Scientist: How does a nanobody grip a surface where greasy side chains lie among charged ones, across helices and an exposed strand edge? The target is prefoldin subunit 1 from Aspergillus.

Target: MSIPNEAIQKLYQEIEAQLVNSQQQIGICKAQISTKQRDIRLMELTSKEMGSLPKDTSVYEGVGKMFVNVPMDTVDKRMSSETSQLKSDISGLEKKLYSLEMTHKNSKDNIGKILNPANKS

Starting nanobody: QVQLQESGGGLVQAGGSLRLSCAVSGSISSNSIMDWYRQAPGKQRELVASLASDGTTNYADSVKGRFTITRDNAKNTVYLQMNSLKPEDTAVYYCHARVFIRGIRLFMIEYWGQGTQVTVSS

Predicted structure:
């Protein structure tokens, strides 16, 4: 007994929706990773420029519309901590991206099985 | 490292003119503001003039129209042309630089010269 045509059409429509959704989420996730990678590069450049300064240099940080004197050690520690957090965020996003890509691939394989039952495993 | 060294100070009679120079050693990024400050004995240091990298200038009301700040990028030198000098202009004049480091956070580094004495006699 073959699967009714209405059931096949409903299944096809559901899988197509999954393909569209997973492709959109993949794009967002890749953009998030790219933005955080750029932030790490900016942090590294800032750290290099700050590292060329004498340790007793007066450094001010912009807070809103004001500048506040901040010890160099405090700046260094915070930039290191923020870089570590960005790397951790990217690692989590890379795991999410892998999961999204697998969902997308599975949806593509399922569409292929509906359209070509001879490849059914 | 950036170092600032002033020159051109001295004794001048009221109504006269002086040109102060600030030689900048080291590399200052185009993202900087150059300032002149002055401090008379027993008084607080006050901003006299500033020159941003885009050419924007600001002057204290007490010197507006008499003083002009300029920069010669080829010589890496900042000038303060002081005209129509008054005894009230007598002070130690300091060159000052604000250098901005841009990233996710904005930082500012300031540098000071050692100062040059300007004395205006009546």
């Amino acid at each position: 007994m073959s699967i009714p045509n209405e059931a096949i059409q409903k299944l096809y429509q559901e899988i197509e929706a999954q393909l569209v959704n997973s492709q959109q989420q993949i794009g967002i996730c890749k953009a998030q990773i790219s933005t955080k990678q750029r932030d790490i590069r900016l942090m590294e450049l800032t750290s290099k420029e700050m590292g060329s300064l004498p340790k007793d240099t007066s450094v001010y940080e912009g807070v809103g519309k004001m500048f506040v004197n901040v010890p160099m050690d405090t700046v260094d520690k915070r930039m290191s901590s923020e870089t570590s957090q960005l790397k951790s965020d990217i690692s989590g996003l890379e795991k999410k991206l892998y999961s999204l890509e697998m969902t997308h691939k599975n949806s593509k394989d399922n569409i292929g099985k509906i359209l070509n039952p001879a490849n059914k495993s | 490292q950036v170092q600032l060294q002033e020159s051109g100070g001295g004794l001048v009679q009221a109504g006269g003119s002086l040109r102060l120079s600030c030689a900048v050693s080291g590399s200052i990024s185009s993202n900087s503001i150059m300032d002149w400050y002055r401090q008379a004995p027993g008084k607080q240091r006050e901003l006299v003039a500033s020159l941003a990298s885009d050419g924007t200038t600001n002057y204290a009301d007490s010197v507006k129209g008499r003083f002009t700040i300029t920069r010669d990028n080829a010589k890496n030198t900042v000038y303060l042309q002081m005209n129509s000098l008054k005894p009230e202009d007598t002070a130690v004049y300091y060159c000052h630089a604000r250098v901005f480091i841009r990233g996710i956070r904005l930082f500012m580094i300031e540098y000071w010269g050692q100062g040059t004495q300007v004395t205006v006699s009546s």

Colleague: At the outset, mostly through CDR3. Binder Phe107 sits among target Thr46, Met50, Val59, Glu61, Val75 and Met79, while binder Leu106 and Met108 hydrogen-bond backbone to backbone with target Gly62 and Tyr60. Numbering is sequential along each chain, not an antibody scheme. All structures and outcomes here are computed, not measured.

Scientist: Each trial mutates the best binder so far, the reference. Briefly, what do F100W and R102I do to binding?

Colleague: They are predicted to impair it. Binder Phe100 rested against target Phe67, and Arg102 grazed Thr46. The variant cannot be placed reliably, so contacts offer no explanation.

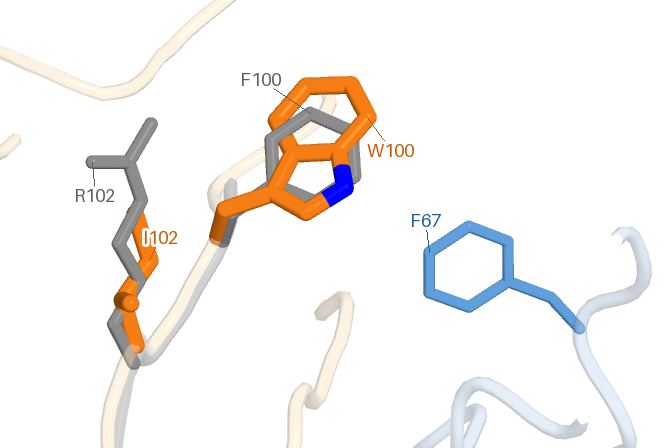
F100W and R102I near target Phe67, with old side chains gray, new ones orange and target residues blue. In every panel, a dashed line is a polar contact in that particular model; the text counts only contacts that most of the models share.

Scientist: Would N31S, R102V and L106P hurt the grip?

Colleague: Yes, modelled binding weakens. Binder position 31 makes no lasting contact, Val102 still grazes target Thr46, and Pro106 keeps leucine's contacts with Gly62 and Phe67. The cause is unclear.

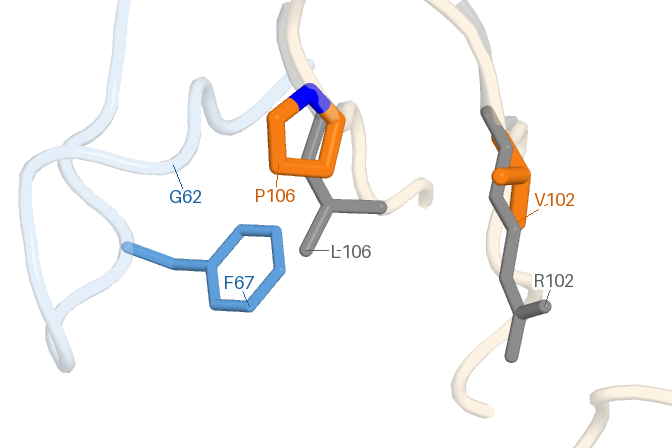
L106P and R102V with target Gly62 and Phe67.

Scientist: Evaluate I104K, L106I and F107I: better, worse or equivalent?

Colleague: Far worse, by prediction, with no dependable pose. Binder Ile104 lay against target Asp39, Leu42 and Met43. Putting a charge there while shrinking Phe107 may sacrifice too much nonpolar contact.

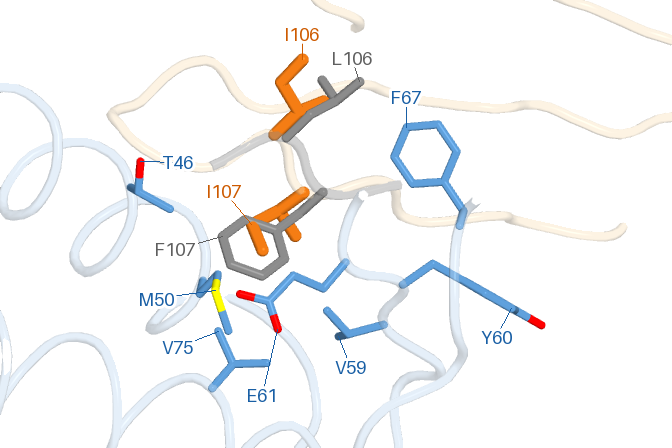
F107I and L106I with target Met50, Val59, Phe67 and neighbors.

Scientist: L106I with F107M, and binding?

Colleague: Impaired, the prediction says. Binder Ile106 preserves leucine's contacts, but Met107 keeps only target Glu61 and Val75. A flexible chain probably fills this pocket less well than a ring.

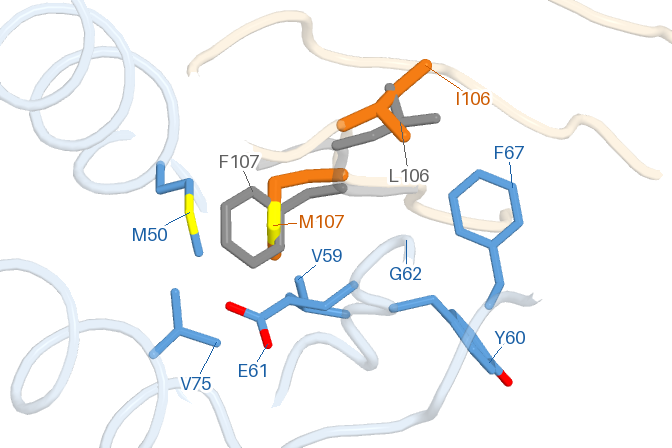
F107M and L106I with target Met50, Glu61, Val75 and neighbors.

Scientist: Would R102S, L106I and E110D loosen the hold?

Colleague: No, predicted binding stays about level. Binder Ser102 and Ile106 behave like their predecessors, while the shorter Asp110 loses the hydrogen bond to target Tyr60. That tolerance points to Met107 as the previous trial's likelier problem.

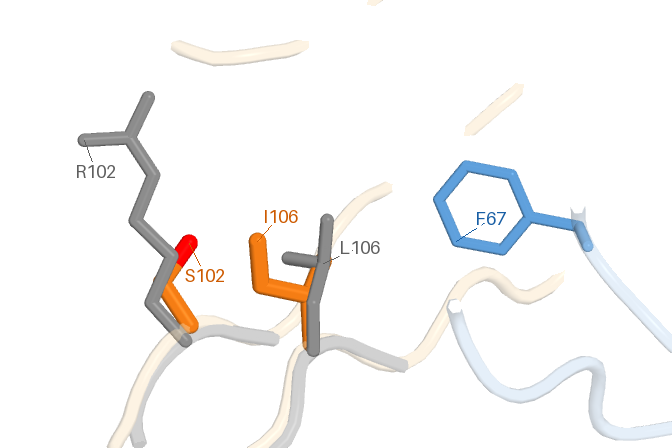
L106I and R102S near target Phe67.

Scientist: How do G103A, R105E and Y111V compare?

Colleague: They give a far worse predicted binder, without a trustworthy pose. Binder Arg105 formed salt bridges with target Glu61 and Glu82, which would plausibly repel a glutamate. The other mutations, at lightly touching positions, may contribute.

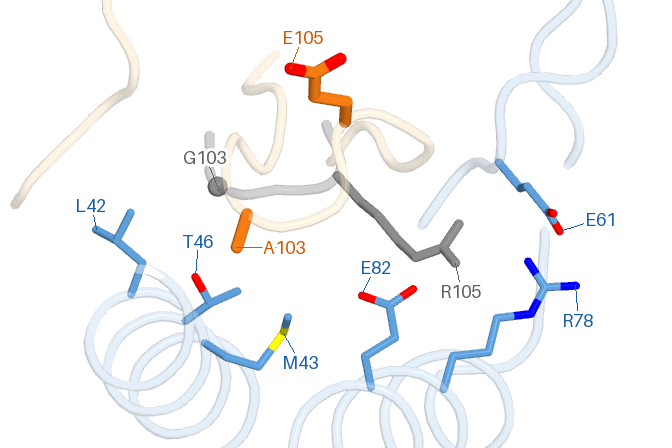
R105E and G103A with target Glu61, Arg78, Glu82 and neighbors.

Scientist: Briefly, R105H, L106Y and F107I?

Colleague: Computed binding falls. Binder His105 hydrogen-bonds to both target glutamates, and Tyr106 retains leucine's contacts. Ile107, however, reaches only Glu61, again suggesting an underfilled pocket.

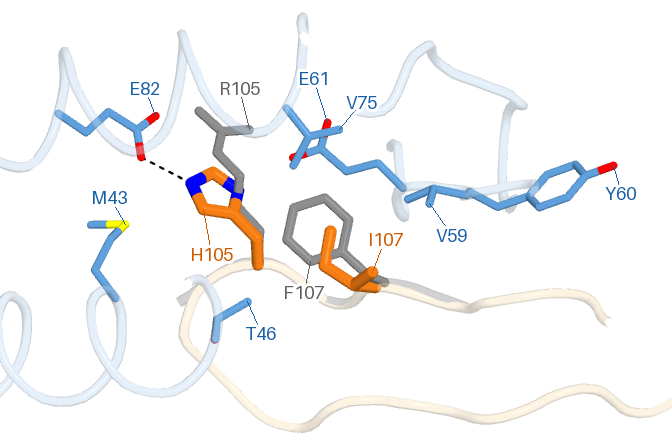
F107I and R105H with target Glu61, Val75, Glu82 and neighbors.

Scientist: Would R105H with Y111L weaken binding?

Colleague: No, it is predicted to improve, and this becomes the reference. Binder His105 trades salt bridges for a hydrogen bond to target Glu82 and contact with Met43, removing a positive charge beside Arg78. Leu111 brushes target Leu53, Pro54 and Thr57, and binder Val2 gains a backbone hydrogen bond with Ser52. Either mutation could be responsible.

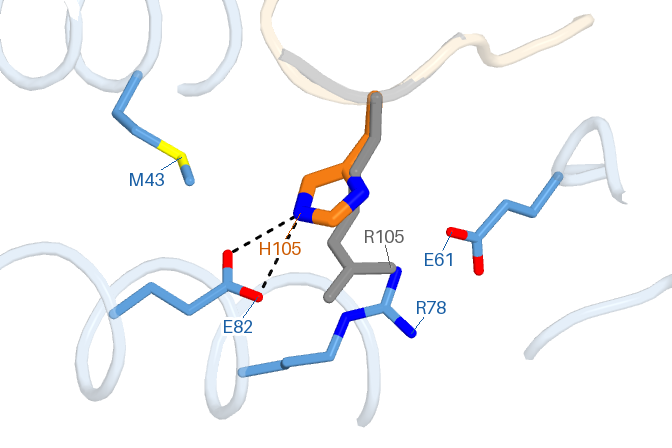
R105H with target Met43, Glu61, Arg78 and Glu82.

Scientist: Are F107A and E110Y better, worse or equivalent?

Colleague: Far worse in the model, which finds no convincing pose. Alanine presumably leaves the pocket of binder Phe107 empty, though replacing Glu110, beside target Ser58 and Tyr60, may also matter.

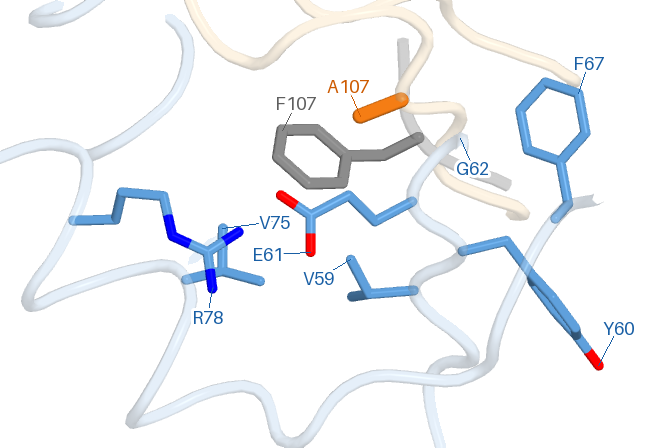
F107A with target Val59, Glu61, Val75 and neighbors.

Scientist: What do L106S and F107R do?

Colleague: They lower predicted affinity. Binder Ser106 keeps leucine's contacts. Arg107 gains a salt bridge with target Glu61 but loses Thr46, Met50 and Met79, so charge pairing seems a poor substitute for nonpolar packing.

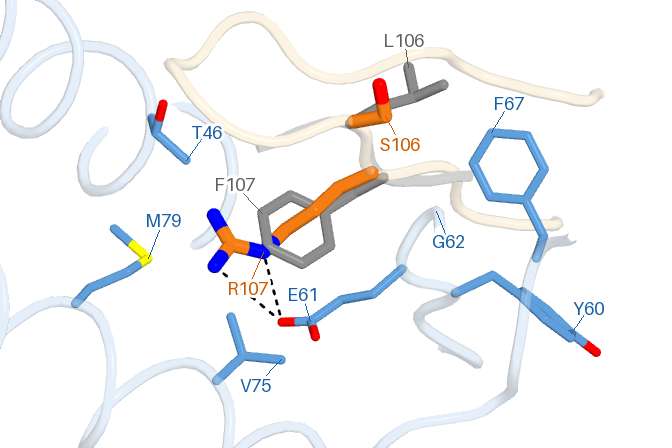
F107R and L106S with target Thr46, Glu61, Met79 and neighbors.

Scientist: Would I101L, H105N and L111I cost any grip?

Colleague: Yes, a great deal, as modelled. Binder Leu101 loses target Thr46, Asn105 exchanges Met43 and Glu82 for Glu61, and Ile111 makes no lasting contact. The bond from binder Val2 to Ser52 also disappears, so these losses may add up.

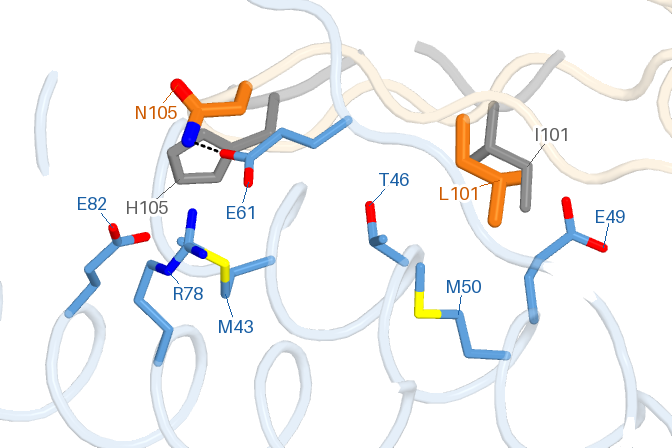
H105N and I101L with target Met43, Thr46, Glu61, Glu82 and neighbors.

Scientist: Evaluate I104M with L111Y.

Colleague: A worse binder is predicted. Binder Met104 loses target Leu42, and with tyrosine back at 111, the binder's N-terminus lets go of Ser52 and Leu53. Leucine at 111 may help that end settle.

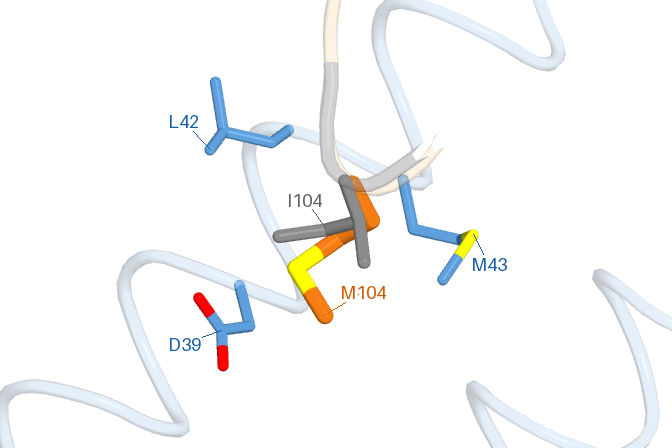
I104M with target Asp39, Leu42 and Met43.

Scientist: M108I and I109N, in brief?

Colleague: They impair modelled binding. Binder Ile108 keeps the backbone bond to target Tyr60 but loses packing against it. Asn109 swaps Met50 for Thr57 and puts an amide beside Leu53 and Val59, probably an unfavorable setting for it.

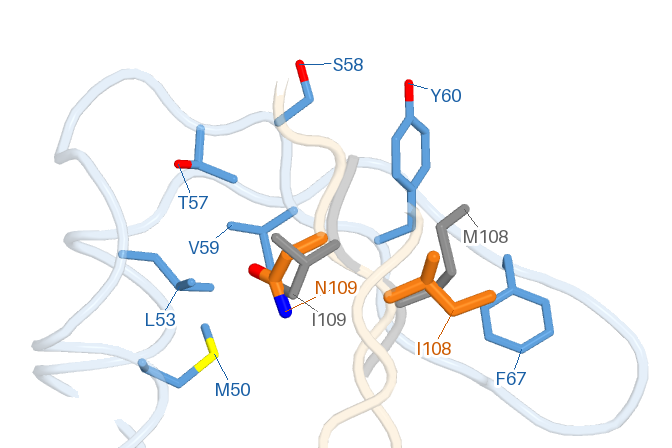
I109N and M108I with target Leu53, Val59, Tyr60 and neighbors.

Scientist: Would M108Y and E110L hurt?

Colleague: Yes, predicted binding drops sharply. Yet both binder positions keep their contacts with target Ser58, Tyr60 and Phe67, which leaves the drop unexplained.

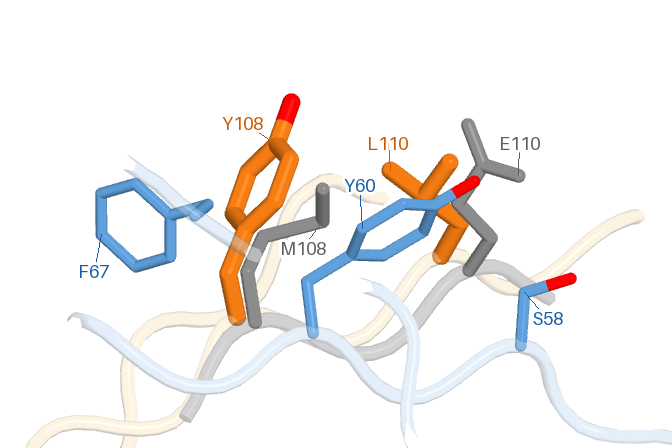
M108Y and E110L with target Ser58, Tyr60 and Phe67.

Scientist: Where do M108L and I109L land?

Colleague: About equivalent, by prediction, so the reference stays. Binder Leu108 loses packing against target Tyr60, and Leu109 swaps Met50 for Thr57. These shifts resemble those of M108I with I109N, hinting that asparagine's polarity mattered there.

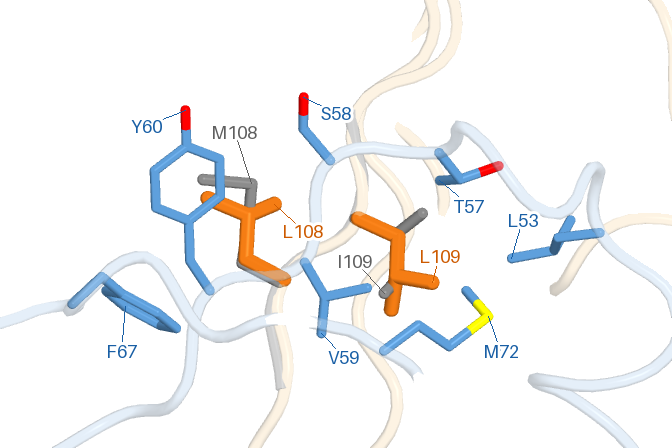
I109L and M108L with target Leu53, Val59, Tyr60 and neighbors.

Scientist: And binding with I101G, H105Y and I109L?

Colleague: Greatly impaired in the model. Binder Gly101 gives up target Thr46, Glu49 and Met50, and Ile104 loses Asp39 and Leu42. Leu109 keeps its contacts, and Tyr105 reaches Glu61, Val75, Arg78 and Met79, but apparently cannot offset the loosened hold on the helix.

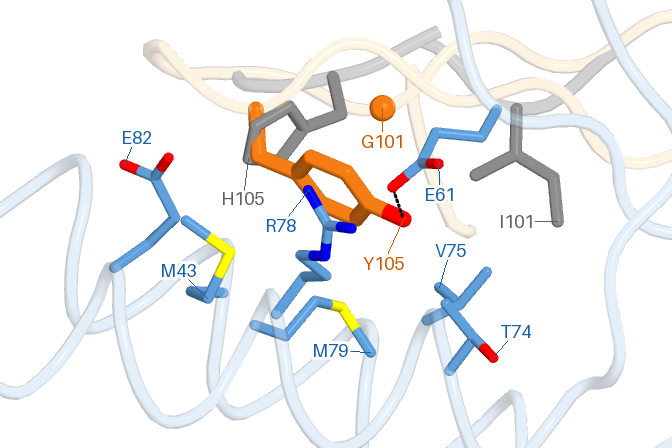
H105Y and I101G with target Glu61, Arg78, Met79 and neighbors.

Scientist: Would S32N, F107W and I109P weaken the grip?

Colleague: No, they are predicted to strengthen it, giving a new reference. Binder Trp107 gains target Val59 and Val70 while giving up Thr46 and Met79. Pro109 touches only Leu53, and Asn32 makes no lasting contact. The larger ring may fit better and proline may stiffen the loop, but neither is isolated.

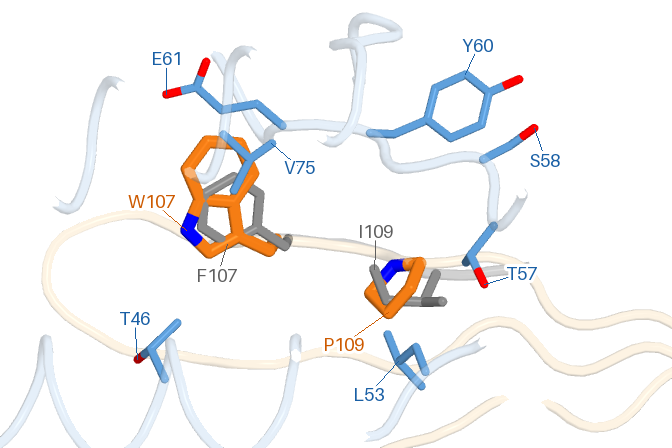
F107W and I109P with target Leu53, Glu61, Val75 and neighbors.

Scientist: Evaluate W107R with P109L.

Colleague: A far worse predicted binder, with no reliable pose. Leucine was tolerated at binder position 109 earlier, so the likelier cause is arginine replacing the ring among target Met50, Val59, Val70 and Val75.

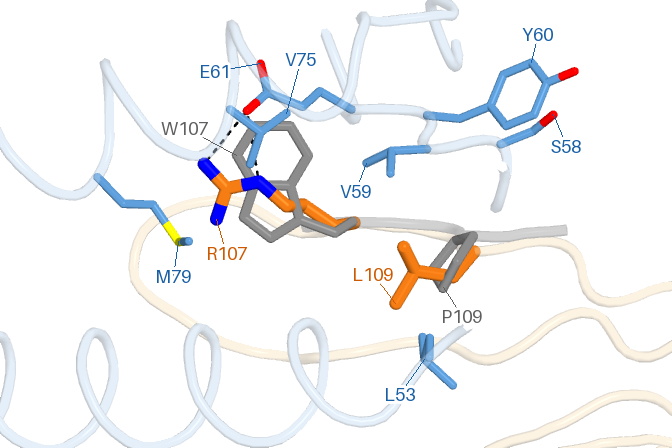
W107R and P109L with target Leu53, Val59, Val75 and neighbors.

Scientist: Which design comes out best overall?

Colleague: The one carrying S32N, R105H, F107W, I109P and Y111L. It is predicted to bind far better than the start, with a confidently modelled interface.

Final nanobody: QVQLQESGGGLVQAGGSLRLSCAVSGSISSNNIMDWYRQAPGKQRELVASLASDGTTNYADSVKGRFTITRDNAKNTVYLQMNSLKPEDTAVYYCHARVFIRGIHLWMPELWGQGTQVTVSS

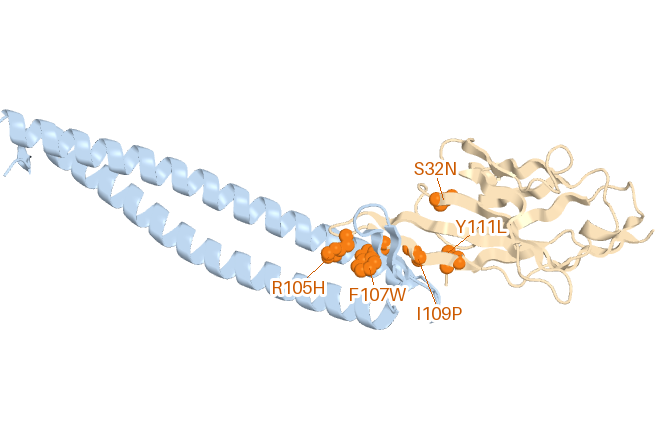
The final complex, target pale blue and binder pale orange, with changed side chains as orange spheres.

Scientist: So what does this target want?

Colleague: The predictions favor a large aromatic at binder position 107, against target Met50, Val59, Val70 and Val75. Every variant with a nonaromatic residue there fared worse, though always alongside other mutations. They favor isoleucines at 101 and 104 against the helix, and backbone hydrogen bonds from 106, 108 and 110 to target Gly62, Tyr60 and Ser58.

The best design also has histidine at 105 by the target's glutamates, phenylalanine at 100 against Phe67, methionine at 108, and proline at 109 and leucine at 111 beside Leu53. The predictions argue against an acid at 105, glycine at 101, a polar side chain at 109, and changing 108 and 110 together to tyrosine and leucine.